# Shaping a nanobody interface against a protein adenylyltransferase

The target, a protein adenylyltransferase from Euryarchaeota: MKEYQSIKSQVLALLERELPVLRERYGIKTIGIFGSVSRGEDTPESDLDIIYSFRPEMDTYDNLLDLGDFLEDLFQRKVDLVPEEWMSERFRASVMTEAIFCARERGTA

The starting nanobody: EVQLVESGGGLVQPGGSLRLSCAASGFTFEDYYMSWVRQAPGKGLEWVATINQDGSSTDYVDSVKGRFTISRDNAKKSLYLQMNSLRAEDTAVYYCAKTSYEFGISPSRGQGTLVTVSS

A model of the two together, with the target as the first chain:
């Protein structure tokens, strides 16, 4: 009999599928997962931890809430949204050891 | 349904003080980190402060350290921001947010409360 399995692979596939909408409608520059789902250690009760950044003109609270609504509908699970630029240096170091990005902002190239 | 209702904003002179409140309902308030975030006119969204579940740990953006104090009352399901020594650059709409990590925001709509610091 099959036990609960991590949603990691499904989440990553859905994010990649929806990248055009995320970029065009919501102004996403980068988006990825971290936390228990990224480690494959999630339970049915786990929230989905999302790390992201917006283009500057889209960096508003209303757009963040609209993005959250979109992602919660997509994944049928509560999401926690963490802007890349808000993280402390210590927290960023921890998150980056496990984060998996579907889209990152390119450097000057 | 999760509800967060901000209040306490207003017009104040530089150097003045305001106390923001956020009334929470629809979730187990004491199980979550809570945060204040703000958006100044024409600017992006800025994190201001975060407090852990029992209030034993707080963190602030550097520009408000020593001037702002985040606090919570779990019995009243309320979050507070005491703002002292206010400056023009503190002018913004302030939102409270339910969070699960230092900065993770669980989306919940509120109108925010406007703080205007002006001579």
């Amino acid at each position: 009999m099959k036990e609960y399995q991590s949603i990691k692979s499904q989440v990553l596939a859905l994010l990649e599928r929806e990248l055009p909408v995320l970029r065009e409608r919501y102004g996403i520059k980068t988006i990825g997962i971290f936390g228990s789902v990224s480690r494959g250690e999630d339970t049915p009760e786990s929230d989905l931890d999302i790390i992201y950044s917006f283009r500057p003109e889209m960096d508003t609270y209303d757009n963040l809430l609209d993005l959250g609504d979109f992602l919660e509908d997509l994944f049928q699970r509560k999401v926690d949204l963490v802007p890349e630029e808000w993280m402390s240096e210590r927290f960023r170091a921890s998150v980056m050891t496990e984060a998996i990005f579907c889209a990152r902002e390119r450097g000057t190239a | 349904e999760v509800q967060l209702v901000e209040s306490g904003g207003g017009l104040v002179q530089p150097g003045g003080s305001l106390r923001l409140s956020c009334a929470a309902s629809g979730f187990t308030f004491e199980d979550y980190y809570m945060s204040w975030v703000r958006q100044a006119p024409g600017k992006g969204l800025e994190w201001v402060a975060t407090i852990n579940q029992d209030g034993s740990s707080t963190d602030y953006v550097d520009s408000v350290k020593g001037r702002f104090t985040i606090s919570r009352d779990n019995a009243k399901k309320s979050l507070y921001l005491q703002m002292n020594s206010l400056r023009a650059e503190d002018t913004a709409v302030y939102y409270c947010a339910k969070t699960s990590y230092e900065f993770g925001i669980s989306p919940s709509r509120g109108q925010g409360t406007l703080v205007t610091v002006s001579s």

The site combines a helical face (target Y61 to E72), strands carrying the acidic target residues D49 and D80, and a hydrophobic patch around target W86 and F91. The binder's framework meets target Y61 and W86, while its third complementarity-determining loop, CDR3, runs along target V79 to L81. Numbering is sequential along each chain and follows no antibody scheme.

All structures and changes in binding described here are computed, and none is measured. Each variant is built on and compared with the reference, the best design so far, which is initially the starting nanobody.

## CDR3 along the target strand

The variant I105F is predicted to bind worse than the reference. Binder I105 rests against target L64 and W86, and its backbone hydrogen-bonds to that of target L81. Phenylalanine keeps these interactions and reaches target P83, but binder P107 loses contact with target V79. The rigid ring may displace the neighbouring stretch of loop, and isoleucine stays.

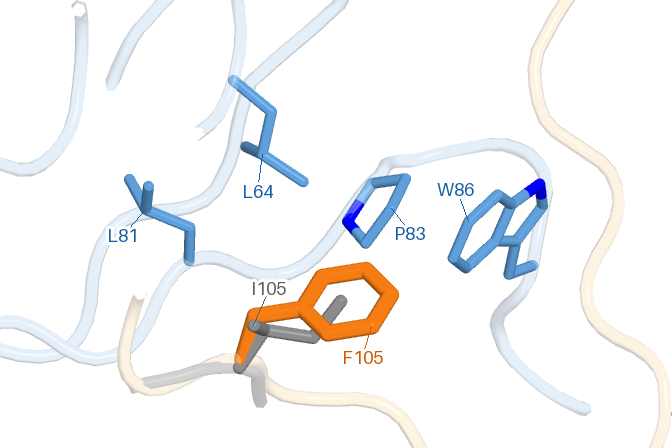
I105F beside target L64, L81, P83 and W86, with the old side chain in gray, the new one in orange and target residues in blue. Throughout, dashed lines are the polar contacts of just the one model drawn; a bond that most other predictions lack is treated as absent in the text.

With T99S, computed binding goes up. Binder T99 has no stable contact with the target, and serine only grazes target D80, while binder F103 gains contact with target S88. Removing threonine's methyl group plausibly lets the loop settle more comfortably. This variant becomes the reference.

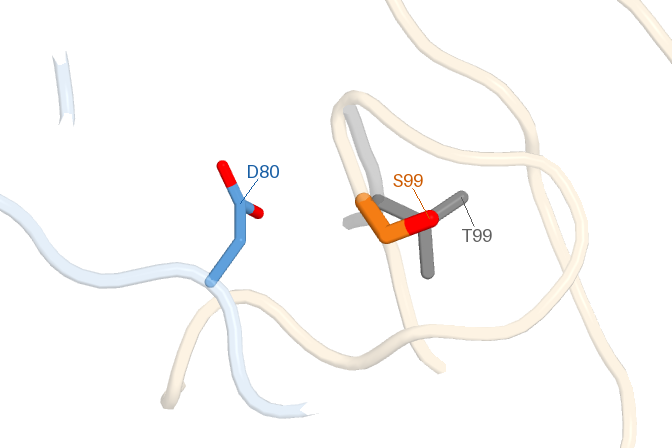
T99S near target D80.

S100A+Y101H scores above the reference. Alanine gives up the side-chain hydrogen bond from binder S100 to target D80 but retains the backbone one, and binder S99 now bonds to that aspartate. Histidine, like the tyrosine before it, lies against target F34, D49, D80 and F91 and hydrogen-bonds to D49. The smaller residues may fit this acidic and aromatic surface better, although their contributions cannot be separated. Both edits are carried forward.

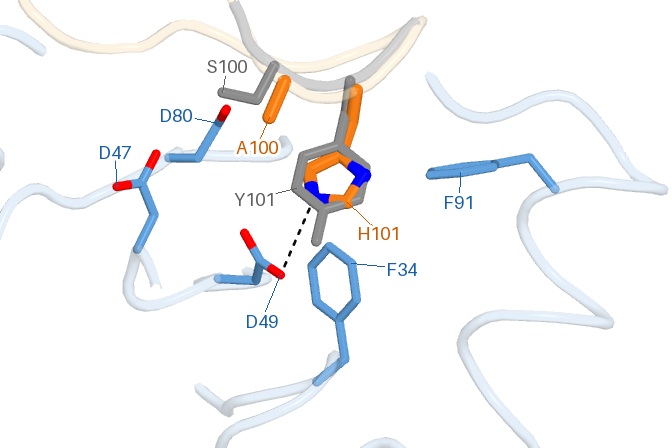
S100A+Y101H among target F34, D47, D49, D80 and F91.

## The CDR1 periphery

E30S leaves predicted binding about the same. Neither glutamate nor serine at this CDR1 position makes lasting contact with the target, so the charge is probably too remote to matter, even against an acidic site. The edit is not kept.

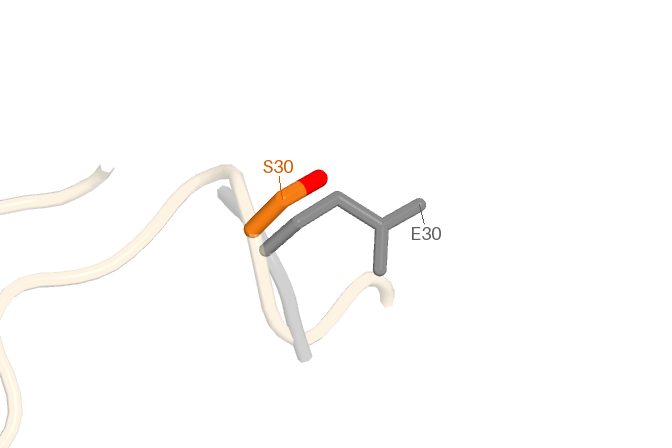
E30S, with no target residue close enough to draw.

## CDR3 between the acidic and aromatic residues

A100S+H101G comes out far behind in the prediction. Serine at binder position 100 hydrogen-bonds to target D80, but glycine cannot replace the histidine's packing against target F34, D49 and F91 or its bond to D49. Binder S99 also loses its bond to target D80, and binder K98 approaches the like-charged target K78. Loss of the ring is a likely cause, though the paired edits leave this unproven.

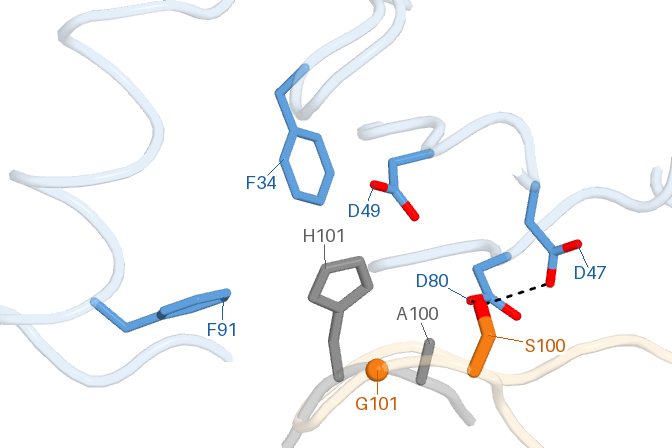
A100S+H101G with target F34, D47, D49, D80 and F91.

F103P is far inferior by the score. Binder F103 spreads across target W86, M87, S88 and F91, whereas proline reaches only target V82 and F91. The effects extend along the loop: binder H101 loses its packing against target D80 and F91, and binder S99 its hydrogen bond. This largely hydrophobic patch appears to need a broad ring, and proline's restricted backbone may add strain.

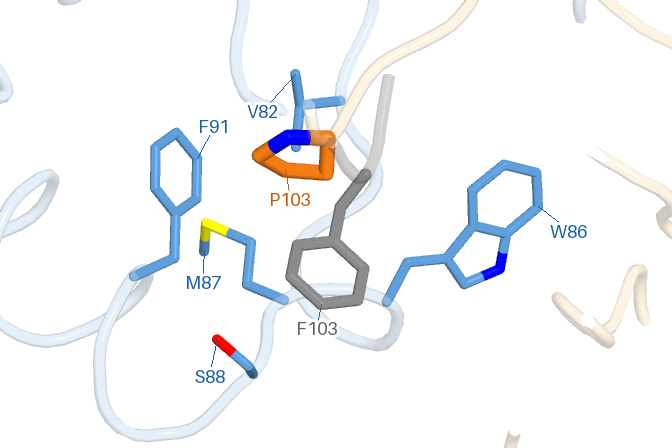
F103P beside target V82, W86, M87, S88 and F91.

For I105P, computed binding drops sharply. The variant cannot be placed reliably on the target, so its contacts are unknown. In the reference, binder I105 touches target L64 and W86 and pairs with the backbone of target L81. Proline has no amide hydrogen and suits strand pairing poorly, which offers a plausible explanation.

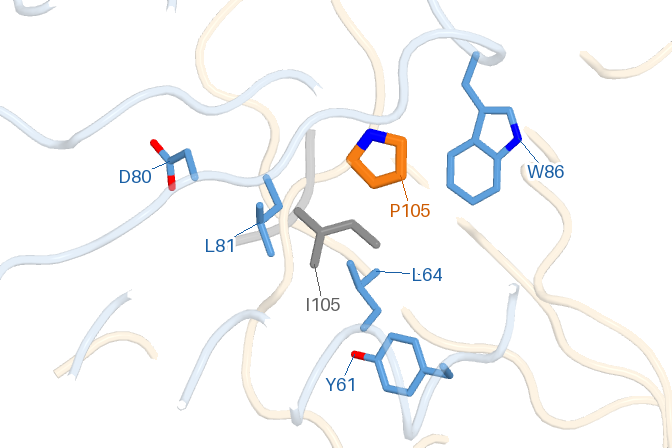
I105P with target Y61, L64, D80, L81 and W86.

H101Y+G104S scores about level with the reference, which is retained. Tyrosine preserves the histidine's contacts and adds target V82, while serine, like glycine, only brushes target D80, L81 and V82. Binder S99 and A100 lose their hydrogen bonds to target D80, as does binder Q39 to target Y61. New packing, by binder A100 against target D80 and binder P107 against target E72, may compensate.

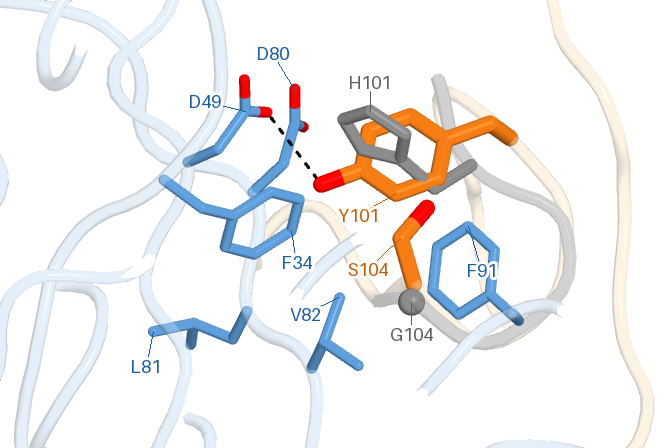
H101Y+G104S among target F34, D49, D80, L81, V82 and F91.

S99H+S106N is predicted to bind much worse. Asparagine gains a hydrogen bond to the backbone of target V79, which binder S106 scarcely reaches. Histidine, however, loses the bond from position 99 to target D80. Binder A100 also releases that aspartate, and binder H101 no longer packs against target F34 and D49. A bulky residue at 99 may distort the loop, but either edit could contribute.

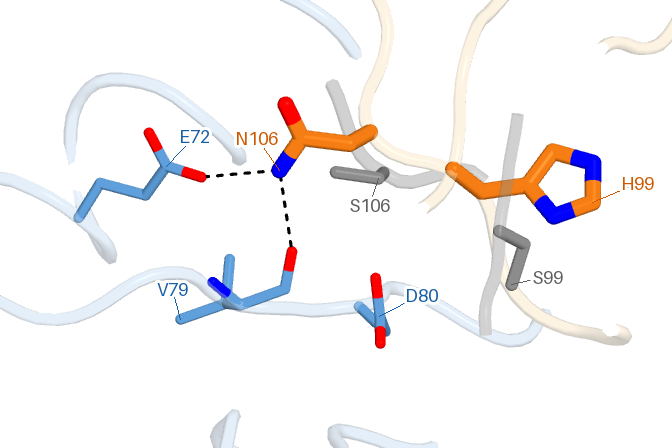
S99H+S106N near target E72, V79 and D80.

The reversal S99T scores far below the reference. Threonine has a hydroxyl, yet it does not reproduce serine's hydrogen bond to target D80. Binder A100 exchanges its backbone bond to that residue for simple packing, and binder H101 loses contact with it. Together with the earlier T99S result, this single edit suggests that even an extra methyl branch is hard to accommodate here.

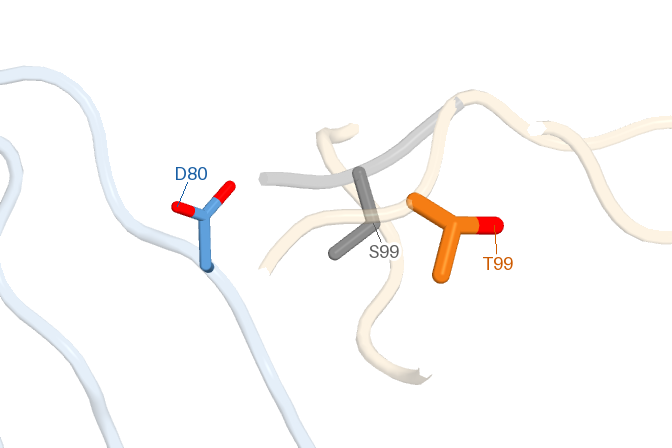
S99T beside target D80.

With S99G+F103Y, computed binding is essentially unchanged, and neither edit is adopted. Tyrosine still covers target W86, M87 and F91, though not S88, and glycine gives up the hydrogen bond to target D80. Elsewhere, binder A100 gains packing against target D80, binder P107 trades target L81 for E72, and binder L45 loses its bond to target W86. Unless the edits offset each other, small size matters more at position 99 than the hydroxyl does.

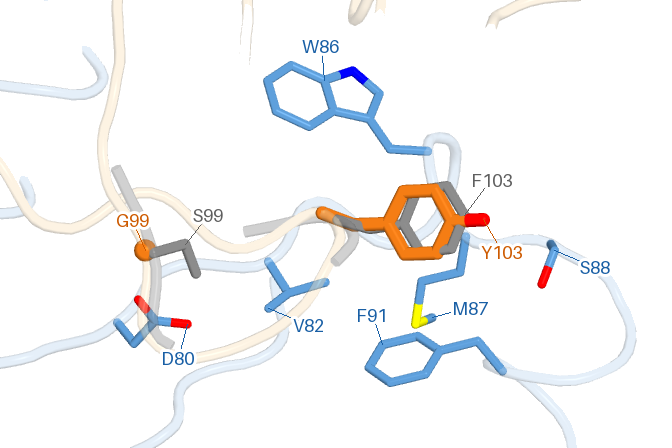
S99G+F103Y with target D80, V82, W86, M87, S88 and F91.

## The CDR2 periphery

N52S+T58K comes out roughly even in the prediction. Neither CDR2 position engages the target consistently, before or after the edits, so the added lysine has no acidic partner there. Binder H101 gains contact with target V82 and binder L45 loses its backbone bond to target W86, with no evident net effect. The reference stands.

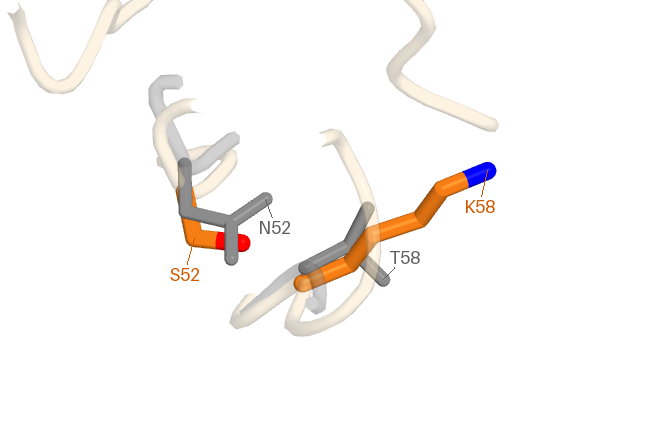
N52S+T58K, with no target residue within drawing range.

## CDR3 from the acidic edge to the helix

G104R is predicted to bind far worse. Where binder G104 makes only glancing contact, arginine lies against target F34, D49, D80 and V82 and forms a salt bridge with D49. Meanwhile binder H101 loses target F34, binder S99 and A100 lose their bonds to target D80, and binder K98 nears target K78. Arginine seems to compete for the surface that H101 already occupies, so its salt bridge may cost more than it returns.

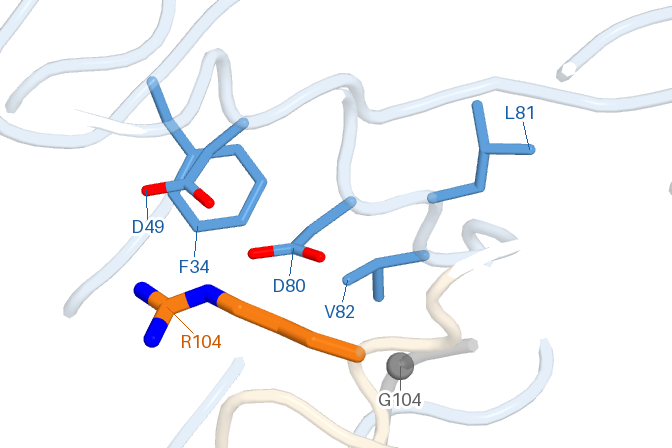
G104R among target F34, D49, D80, L81 and V82.

H101Y+E102D falls far below the reference by the score. Tyrosine holds on to target D49 and F91 but lacks the histidine's contacts with target F34 and D80, and the bonds from binder S99 and A100 to target D80 disappear. Neither acid at binder position 102 has a steady target contact. Since tyrosine is tolerated alongside G104S, the shorter aspartate may be altering the loop's shape, but E102D is not tested alone.

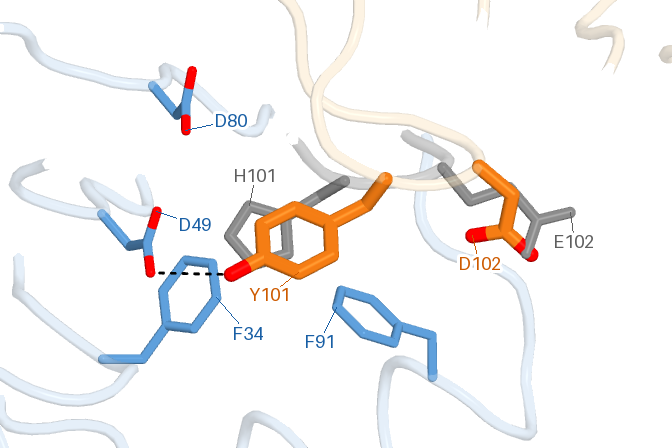
H101Y+E102D with target F34, D49, D80 and F91.

S99R+I105K sends computed binding steeply down. No dependable bound arrangement emerges, so only the old contacts can guide an explanation. Arginine replaces the small serine that bonds to target D80, and lysine puts a charge where isoleucine meets the hydrophobic target L64 and W86. Either could be disruptive, despite the many acidic residues nearby.

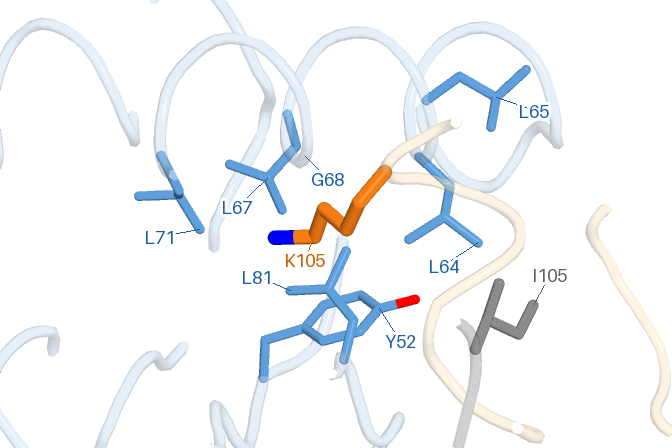
I105K, with the variant laid onto the reference's pose, near target Y52, L64, L65, L67, G68, L71 and L81.

A100R+I105M comes out ahead in the prediction. Arginine keeps the backbone bond to target D80 and adds a salt bridge with target D47. Methionine retains isoleucine's contacts, extends to target Y61 and L65, and gains a backbone bond to target D80. Further along, binder P107 trades target L81 for E72, binder R109 gains a salt bridge with target D62, and the backbone of binder G110 bonds to target Y61.

Each edit has a reasonable case: arginine reaches a previously unpaired acid, and flexible methionine may follow the hydrophobic surface better than branched isoleucine or rigid phenylalanine. Neither can be credited alone, and both enter the reference.

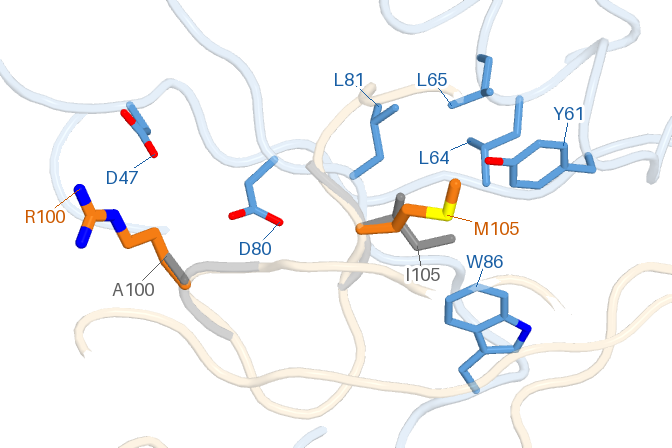
A100R+I105M among target D47, Y61, L64, L65, D80, L81 and W86.

S99N+S108G scores below this reference. Asparagine rests against target D80 and bonds to the backbone of target L81, in place of serine's bond to D80. Binder S106 gains a bond to target D80 and binder R100 packs against it, but the backbone bonds from binder R100 and M105 to that residue are lost, along with binder H101's contact. Glycine at 108 also loses the backbone bond to target Y61. The rearranged network appears less favorable, whichever edit is responsible, and neither is kept.

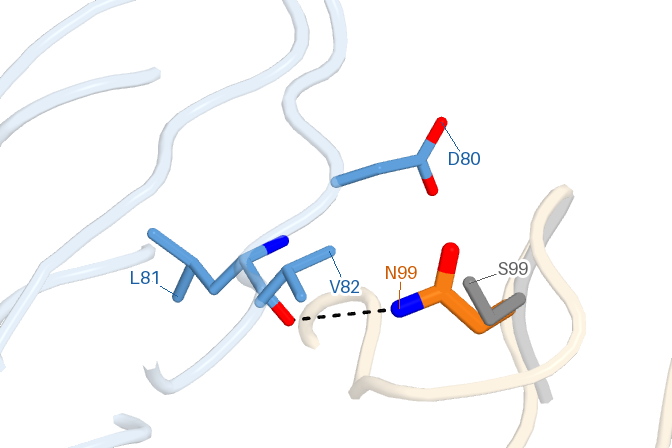
S99N beside target D80, L81 and V82.

## The whole interface

The best design overall is T99S+S100R+Y101H+I105M relative to the start. It is predicted to bind far better than the starting nanobody, and its interface is modelled with confidence.

Its sequence: EVQLVESGGGLVQPGGSLRLSCAASGFTFEDYYMSWVRQAPGKGLEWVATINQDGSSTDYVDSVKGRFTISRDNAKKSLYLQMNSLRAEDTAVYYCAKSRHEFGMSPSRGQGTLVTVSS

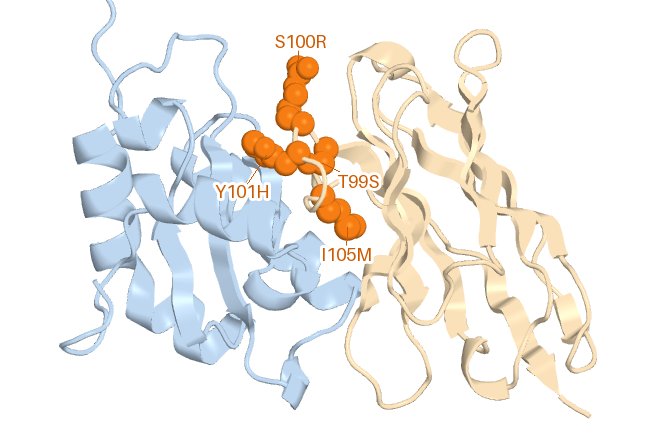
The final complex, with the target in pale blue, the binder in pale orange and side chains that differ from the start as orange spheres.

The predictions favor a CDR3 that hydrogen-bonds to target D80 and L81 while covering the hydrophobic surfaces on either side. In the binder, this means a small, unbranched residue at 99, a hydrogen-bonding ring such as histidine or tyrosine at 101, an aromatic side chain at 103 and a small residue at 104. The preferred combination also has arginine at 100, facing target D47, and flexible, hydrophobic methionine at 105.

The framework supplies the rest of the modelled interface, although no variant tests it. Binder V37, Q39, L45, W47 and Y95 gather around target Y61 and W86, and binder R109 pairs with the helix's aspartates. The edits tried in CDR1 and CDR2 make little difference.

The predictions argue against proline at binder 103 or 105, phenylalanine at 105, threonine at 99 and arginine at 104. Paired edits also cast doubt on larger residues at 99, glycine at 101, aspartate at 102 and lysine at 105. New contacts appear most useful when they leave the loop's backbone bonds and aromatic packing intact.